Shaping a minibinder against a Desulfolutivibrio thioredoxin domain-containing protein

Our target is a thioredoxin domain-containing protein from Desulfolutivibrio.

Here is the target sequence: MAELPRVGDILPAFTLPAPGSAEDRAALGLTDNPAFGLGDVDGQCILFEVIGVYCVECHKQAPIFSRLHARLAKDAMLAGRVKMLAMAAGATEKEVEYLRAKGNYPFVVVNDPDYAAHKILGEPKTPFTMIVTREGKVLFAHLGVIADTASLYREFENMCR

And here is the starting binder: DEEEKKKIADALIDQMLAYMVENGVSEKKAKKFLKHIKKRELSIEEYLFAKQMVGMDIKEILQ

Folding the sequences together gives this model.
């Protein structure tokens, strides 16, 4: 896309490298295929965050989304319907492993080697957060840190039930 | 400007290399990692953060 995705857009098709661990693949409902698209994720909605490993603002966002992840896990209505996923633009697998090991990303993080998906998404600065359907429809889009997740939760309740 | 940003980035890369080698990372391995960092064209703020993370968690980031 020449511009960043906006609410109402349909994302172009793209693939991401599948996470290496069986636990991460199971969390998203993925098979053993080495790559996946958003339509392969087993959920009605995907909270999809574009990050950078060394992005200062992303590291501010991460604990906020860690708490959001815990809240979603306890929500009987939304737990299986909203899946959280981050894409670390340009990252190595070791850098993704590092992010997950430090504890602020309790949800799946995949890398985007060579910036392929990042370019397709309009080369957003980070963090860039979307709620998307499996078909790629953008329900929410925000560039920058989301400090108050109440609006995200309302979108989940309204559109991801 | 772009030339000044490049000079600052190169200096931060050199500092990270020196630190990594001083802490037992082979020069070859350190240069390979830093080549990948340089390709990302990070902002100066991001380079400073990367230097901090390498200083804190060198083992976890490389191995």
């Amino acid at each position: 896309m020449a511009e960043l995705p906006r609410v109402g857009d349909i994302l172009p098709a793209f693939t991401l490298p599948a996470p290496g661990s069986a636990e991460d693949r199971a969390a998203l409902g993925l098979t053993d295929n080495p790559a996946f698209g958003l339509g392969d994720v087993d959920g009605q909605c995907i909270l999809f965050e574009v990050i950078g490993v060394y992005c200062v603002e992303c590291h501010k966002q991460a604990p906020i989304f860690s708490r959001l992840h815990a809240r979603l896990a306890k929500d009987a209505m939304l737990a299986g319907r909203v899946k959280m996923l981050a894409m670390a633009a340009g990252a190595t697998e070791k850098e993704v492993e590092y992010l997950r090991a430090k504890g602020n990303y309790p949800f799946v993080v995949v890398n985007d080697p060579d910036y392929a998906a990042h370019k397709i998404l309009g080369e957003p600065k980070t963090p860039f957060t979307m709620i998307v359907t499996r078909e790629g429809k953008v329900l929410f889009a925000h560039l920058g840190v989301i400090a108050d997740t109440a609006s995200l939760y309302r979108e989940f309740e309204n559109m991801c039930r | 400007d772009e030339e000044e940003k490049k000079k600052i980035a190169d200096a931060l890369i050199d500092q990270m290399l020196a630190y990594m080698v001083e802490n037992g990372v082979s020069e070859k391995k350190a240069k390979k990692f830093l080549k990948h960092i340089k390709k990302r064209e990070l902002s100066i703020e991001e380079y400073l953060f990367a230097k901090q993370m390498v200083g804190m968690d060198i083992k976890e980031i490389l191995q």

Every structure and binding outcome you will meet here is computed rather than measured.

We begin with valine in place of Glu46, in the binder's third helix. The starting design, our parent sequence for now, has no reliably modelled position on the target, so we cannot say what this glutamate touches. In the valine mutant, the binder's predicted hold on the target is weaker. Its position is uncertain too, so contacts offer no explanation, and we keep the parent.

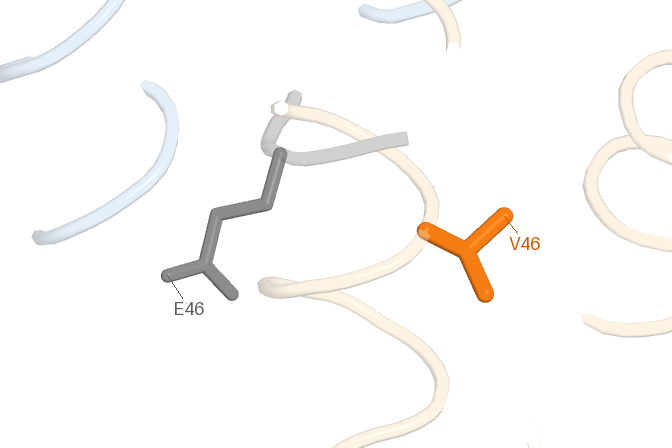
Valine in place of binder Glu46, with the old binder overlaid on the new pose and no target residue near enough to draw; in these close-ups, old side chains are gray, new ones orange and target residues blue. These views use one predicted model apiece and draw its polar contacts as dashes; the text counts only contacts that most of the models share.

Next, the binder gets arginine in place of Ile37 in the second helix, alanine in place of Leu42 in the following loop, and methionine in place of Glu45 in the third helix. None has known contacts yet. Carrying these replacements, the binder is predicted to bind worse than the parent sequence. It gives up two branched hydrophobic side chains, but with no dependable complex, we cannot assign blame.

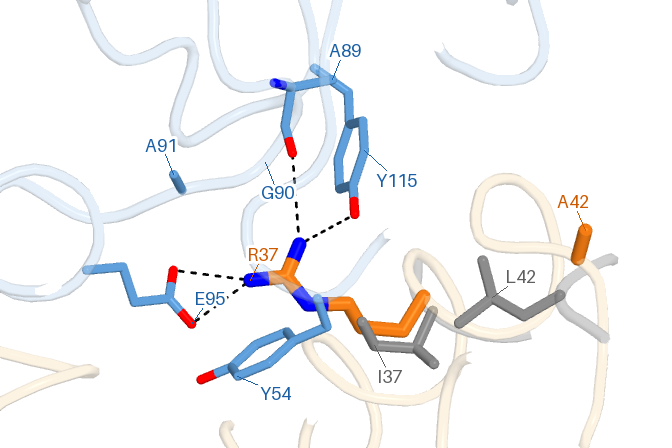
Arginine and alanine in place of binder Ile37 and Leu42, with the old binder overlaid on the new pose, near target Tyr54, Glu95 and Tyr115.

Now take isoleucine in place of Phe33 and glutamate in place of Arg40, in the binder's second helix, with tryptophan in place of Phe49 in the third. Again, the original contacts are unknown. For this mutant, binding is expected to decrease relative to the parent. We still have no trustworthy picture of the complex to tell us why.

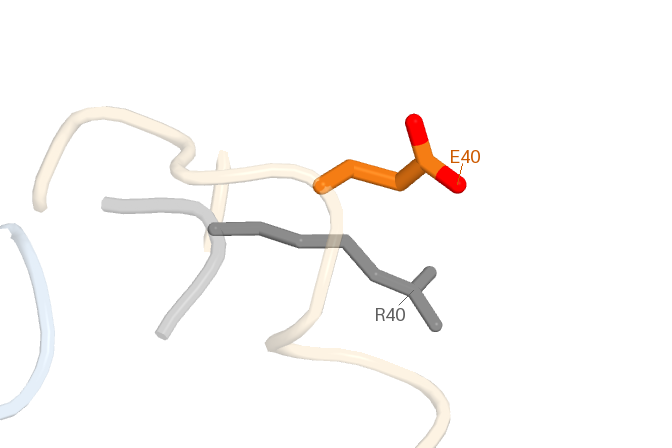
Glutamate in place of binder Arg40, with the old binder overlaid on the new pose and no target residue within drawing range.

What about tryptophan alone in place of the binder's Glu45, whose partners remain unknown? With this replacement, the complex is predicted to form less readily. A large aromatic ring here does not settle the binder onto the target, and we stay with the starting design.

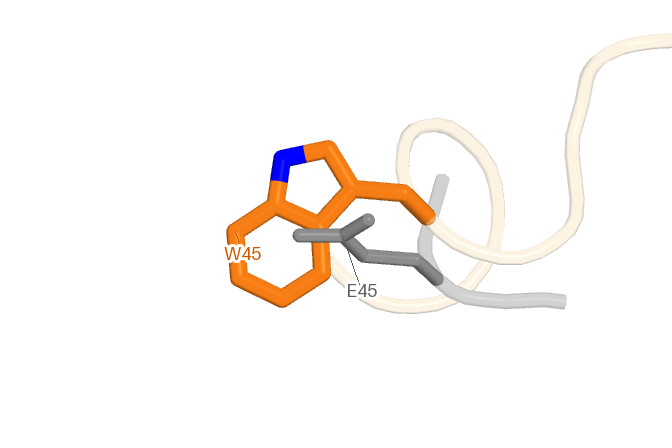
Tryptophan in place of binder Glu45, with the old binder overlaid on the new pose and no target residue close enough to show.

Our next mutant has methionine in place of Phe49 in the third helix, leucine in place of Ile61 in the fourth, and asparagine in place of Gln63 at the binder's tip. None of the old residues has an established contact. If the binder takes on these replacements, its engagement with the target will likely be greatly enhanced. Now we have a credible modelled complex. Met49 rests against the target's Tyr54 and Val56, Leu61 lies against its Tyr98, and Asn63 just grazes its Lys94. Flexible methionine may fit where a rigid ring could not, and leucine generally suits a helix better than isoleucine, but we cannot divide the credit. This becomes the parent sequence.

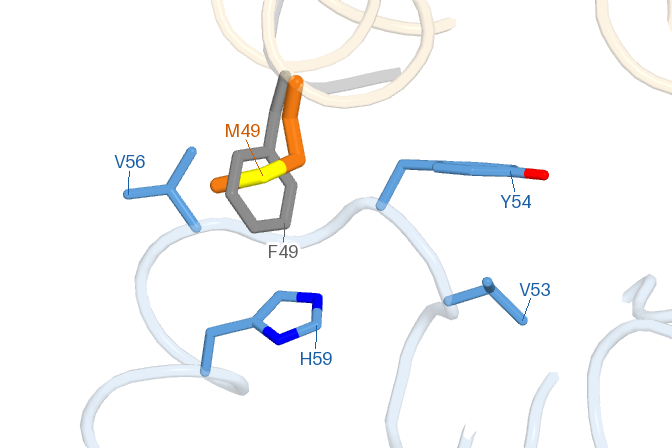
Methionine in place of binder Phe49, beside target Val53, Tyr54, Val56 and His59.

Consider arginine in place of Phe33, lysine in place of Arg40 and lysine in place of Glu45. The binder's Phe33 brushes the target's Tyr54 and Glu95. Its Arg40 hydrogen-bonds to the target's Gly90 backbone and forms a salt bridge with Glu95, while its Glu45 leans on target Val56. In this mutant, the predicted hold is much weaker, and the binder loses its defined position. Added positive charge or the missing phenyl ring could be responsible. We keep the parent.

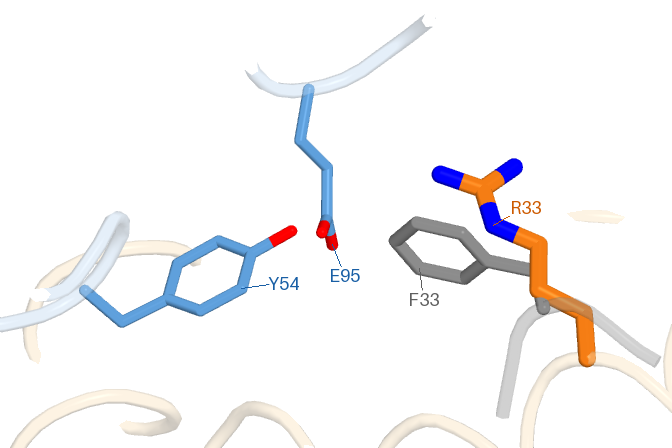
Arginine in place of binder Phe33, overlaid on the parent's pose, near target Tyr54 and Glu95.

Now we have tryptophan in place of Ala50, tyrosine in place of Met53 and isoleucine in place of Leu61. In the binder's third helix, Ala50 sits against target Tyr54, and Met53 reaches both Tyr54 and Tyr98. Binder Leu61 also meets Tyr98. Carrying these replacements, the binder is predicted to bind far worse than the parent. No reliable arrangement emerges. The new rings may crowd the target's tyrosines, though the return to isoleucine could matter too.

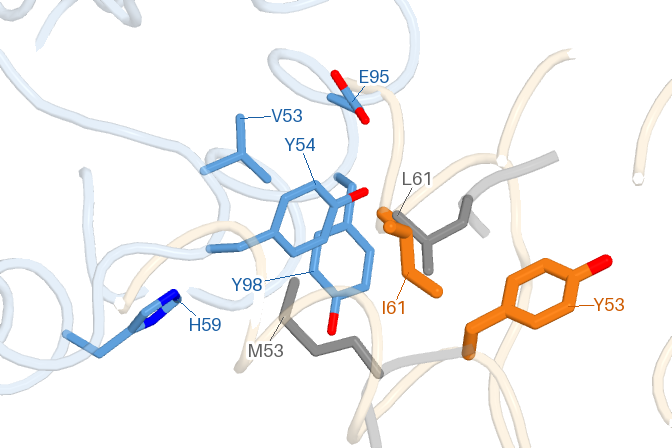
Tyrosine and isoleucine in place of binder Met53 and Leu61, overlaid on the parent's pose, near target Tyr54, His59 and Tyr98.

Here is a single replacement, valine in place of Leu42, a binder loop residue that lies against the target's Tyr54. Binding is expected to fall sharply relative to the parent. The complex can no longer be modelled with confidence, and this time we know which position is responsible. Valine is still hydrophobic, but shorter and branched nearer the backbone, so leucine's reach and shape probably matter.

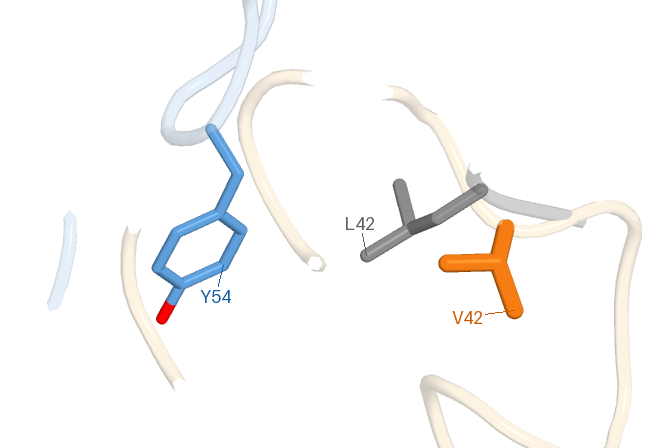
Valine in place of binder Leu42, overlaid on the parent's pose, beside target Tyr54.

Next come aspartate in place of Phe33, leucine in place of Met49 and proline in place of Asp57. Binder Phe33 skims target Tyr54 and Glu95, and Met49 covers Tyr54 and Val56. Asp57, in a binder loop, rests on and hydrogen-bonds to target Tyr98 and forms a salt bridge with Lys102. With these replacements, the complex is predicted to form far less readily, and its geometry becomes uncertain. Proline cannot supply aspartate's polar interactions and constrains the loop, which is one plausible cause among several.

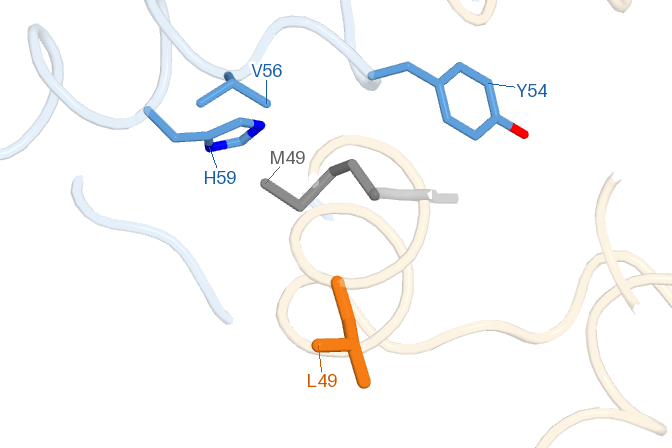
Leucine in place of binder Met49, near target Tyr54, Val56 and His59.

Turn to the binder's tail, with methionine in place of Leu61, which meets target Tyr98, and lysine in place of Asn63, which grazes target Lys94. If the binder takes these on, its engagement will likely be impaired. Met61 touches Tyr54 as well as Tyr98, and Lys63 still grazes Lys94. Perhaps the neighbouring positive charges repel, or methionine costs more to immobilise. Broader contact is no guarantee of improvement, and the parent stays.

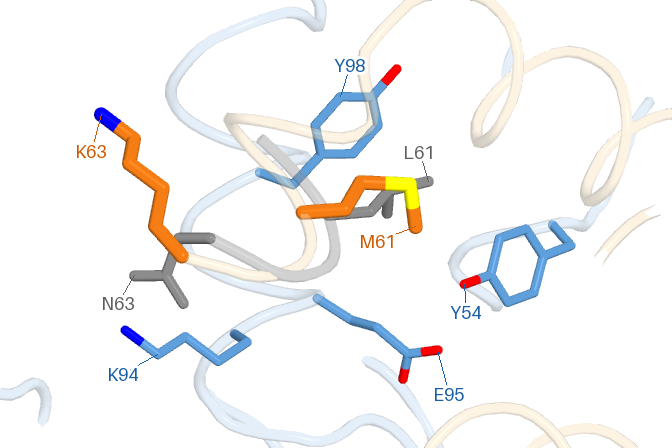
Methionine and lysine in place of binder Leu61 and Asn63, near target Tyr54, Lys94, Glu95 and Tyr98.

Now take methionine in place of the binder's Ile37 and serine in place of its Ala50. Both original residues press against target Tyr54, from different helices. In this mutant, the predicted hold is much weaker, with no dependable placement on the target. A floppier chain and a new hydroxyl group may each spoil the hydrophobic fit around that ring.

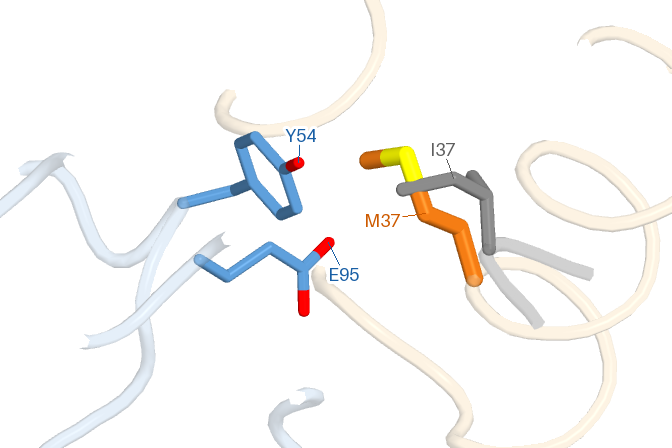
Methionine in place of binder Ile37, overlaid on the parent's pose, near target Tyr54 and Glu95.

We move to phenylalanine in place of Leu42 and lysine in place of Glu45, binder residues that touch the target's Tyr54 and Val56, respectively. Carrying this pair, the binder is predicted to bind far worse than the parent, and its position is unresolved. Phenylalanine may be too bulky where valine seemed too short, although the charge reversal prevents a clean conclusion.

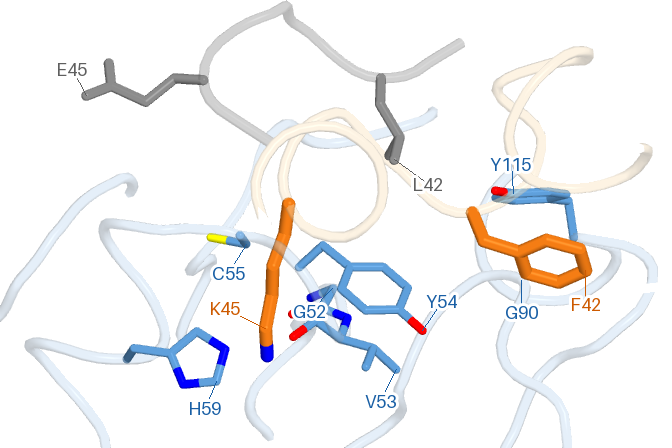
Phenylalanine and lysine in place of binder Leu42 and Glu45, overlaid on the parent's pose, near target Tyr54, Cys55 and His59.

What about valine in place of Leu62, in the binder's fourth helix? This leucine makes no lasting contact with the target. For this mutant, binding is expected to increase relative to the parent. Valine makes no lasting contact either, so the interface does not explain the gain, which might come through the binder's own packing. We carry Val62 forward in the new parent sequence.

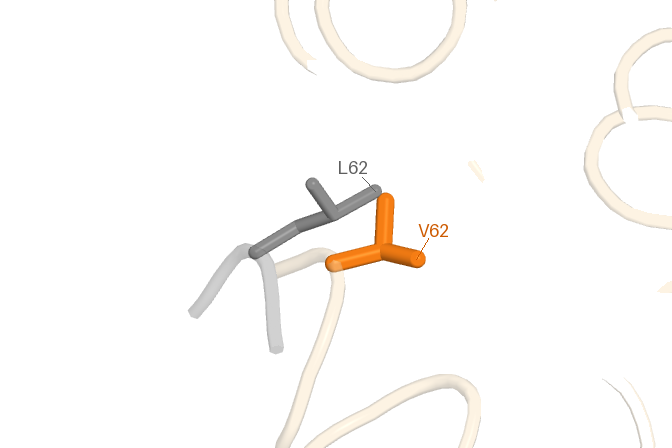
Valine in place of binder Leu62, with no target residue near enough to draw.

Back in the second helix, we have tyrosine in place of Phe33, phenylalanine in place of His36 and glutamine in place of Arg40. Binder Phe33 brushes target Tyr54 and Glu95, and His36 rests on target Thr92. Binder Arg40 lies against the target's Gly90 and Tyr115, keeping its backbone hydrogen bond and its salt bridge to Glu95. With these replacements, the complex is predicted to form far less readily. No convincing structure results. Phenylalanine lacks histidine's polar nitrogens, which might matter beside a threonine, but no single replacement can be blamed.

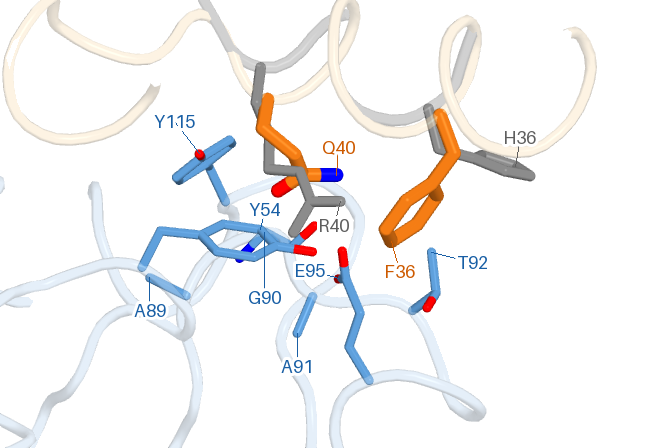
Glutamine and phenylalanine in place of binder Arg40 and His36, overlaid on the parent's pose, near target Gly90, Thr92, Glu95 and Tyr115.

Consider alanine in place of Leu42, leucine in place of Glu45 and tyrosine in place of Asp57. In this parent, binder Leu42 lightly touches target Tyr54, Glu45 leans on target Val56, and Asp57 both rests on and hydrogen-bonds to target Tyr98. If the binder takes on this set, its engagement will likely be severely impaired. Its placement is again in doubt. Shortening Leu42 is a reasonable suspect, given the valine result, and so is swapping a compact acid for a large ring.

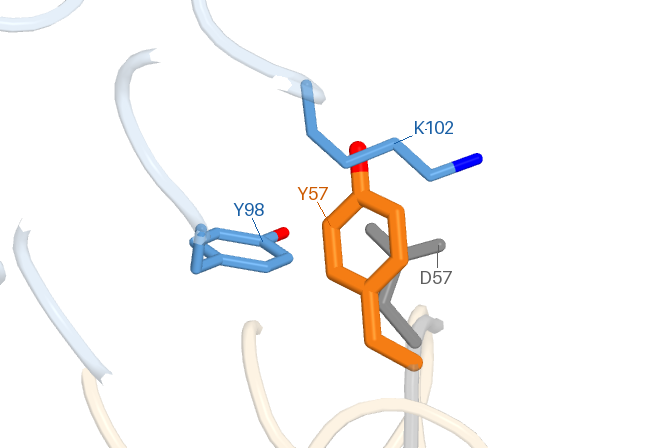
Tyrosine in place of binder Asp57, overlaid on the parent's pose, near target Tyr98 and Lys102.

Next, the binder's third helix receives leucine in place of Met49 and tyrosine in place of Ala50. Both old residues touch target Tyr54, and the methionine also reaches Val56. In this mutant, the predicted hold is much weaker, and we cannot place the binder reliably. Position 50 may have room for little beyond a methyl group, though leucine at 49 has now appeared in two poor mutants as well. The parent is unchanged.

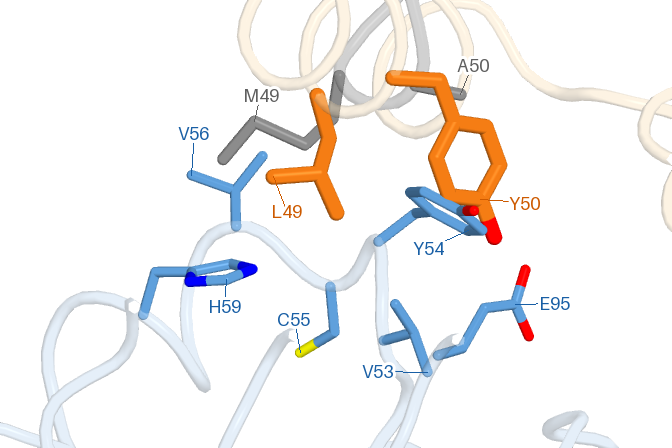
Leucine and tyrosine in place of binder Met49 and Ala50, overlaid on the parent's pose, near target Tyr54, Val56 and His59.

Now take glutamate in place of Lys28 and glutamine in place of Arg40, both in the binder's second helix. Lys28 has no persistent target partner, while Arg40 engages the target's Gly90, Glu95 and Tyr115. Carrying this pair, the binder is predicted to bind better than the parent. Glu28 remains off the interface. Gln40 gives up the salt bridge and hydrogen bond, and only skims target Tyr54, Ala89, Glu95 and Tyr115. Meanwhile, binder His36 now rests against Glu95 and hydrogen-bonds to it, and binder Glu45 comes near the like charge of target Glu57.

Histidine may be taking over as the partner of Glu95. That would fit the earlier poor result with Gln40, in a mutant lacking His36, but we cannot exclude a contribution from Glu28. Both replacements enter the parent sequence.

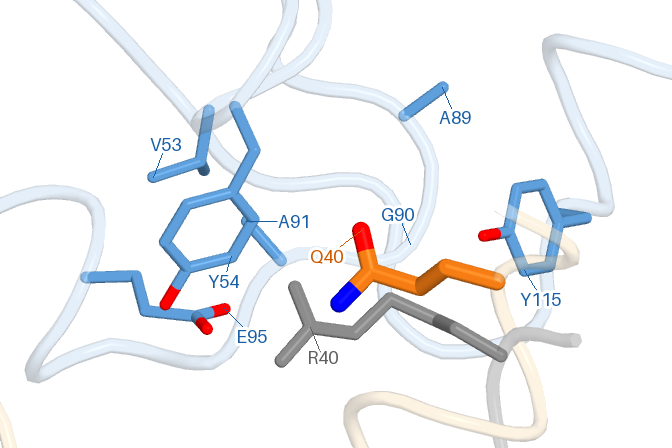
Glutamine in place of binder Arg40, near target Tyr54, Ala89, Gly90, Glu95 and Tyr115.

We turn to glycine in place of Glu60, which lies against target Tyr98 from the binder's fourth helix. For this mutant, binding is expected to drop steeply relative to the parent, and the complex becomes ill-defined. Glycine removes the side chain and tends to loosen helices, so either effect could weaken the support for that tyrosine. We keep Glu60.

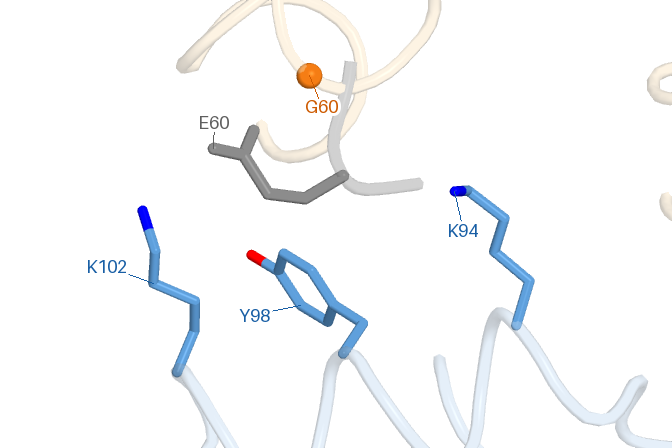
Glycine in place of binder Glu60, overlaid on the parent's pose, near target Lys94, Tyr98 and Lys102.

Now combine glycine in place of Glu60 with glutamate in place of Asp10 and leucine in place of Ile37. Asp10, in the binder's first helix, has no regular target contact, while its Ile37 and Glu60 meet target Tyr54 and Tyr98, respectively. With these replacements, the complex is predicted to form less readily. Glu10 stays off the interface, Leu37 still meets Tyr54, and Gly60 only brushes target Lys94 and Tyr98. Binder Asp57 also loses its hydrogen bond to Tyr98. This again suggests that glycine weakens that end of the interface, although the contacts do not explain why the setback is milder.

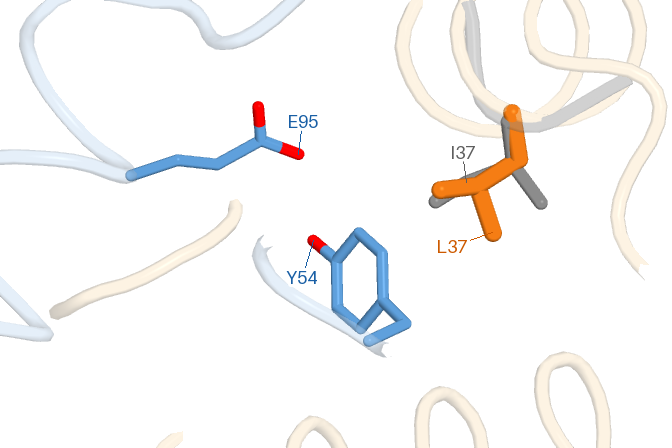
Leucine in place of binder Ile37, near target Tyr54 and Glu95.

So our best design is the parent sequence carrying Glu28, Gln40, Met49, Leu61, Val62 and Asn63. It is predicted to bind far better than the start, with a confidently modelled interface.

Here is its sequence: DEEEKKKIADALIDQMLAYMVENGVSEEKAKKFLKHIKKQELSIEEYLMAKQMVGMDIKELVN

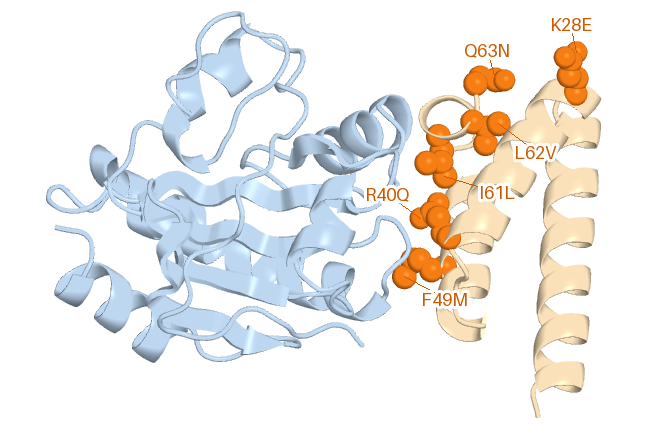
The whole final complex, with the target pale blue, the binder pale orange and side chains that differ from the start as orange spheres.

What does this target want? The predictions favor a close hydrophobic fit around its Tyr54, supplied by the binder's Ile37, Leu42, Met49, Ala50 and Met53. They favor leucine's shape at 42, a flexible methionine at 49 that also reaches target Val56 and His59, and a small alanine at 50. Alongside, binder Glu46 lies against target Tyr54 and Cys55, and Glu45 against Val56.

At the target's Tyr98, they favor cover from binder Met53, Glu60 and Leu61, with a short acid, Asp57, hydrogen-bonding to the tyrosine and pairing with target Lys102. At the target's Thr92 and Glu95, they favor a polar ring, binder His36, which allows a neutral glutamine at 40.

The clearest things to avoid, on these predictions, are valine at binder position 42 and glycine at 60, each costly alone. Bulky rings at 42, 50, 53 or 57, lysine at 45 and replacements of Phe33 also look unfavorable, though we have seen them only in combination with other changes.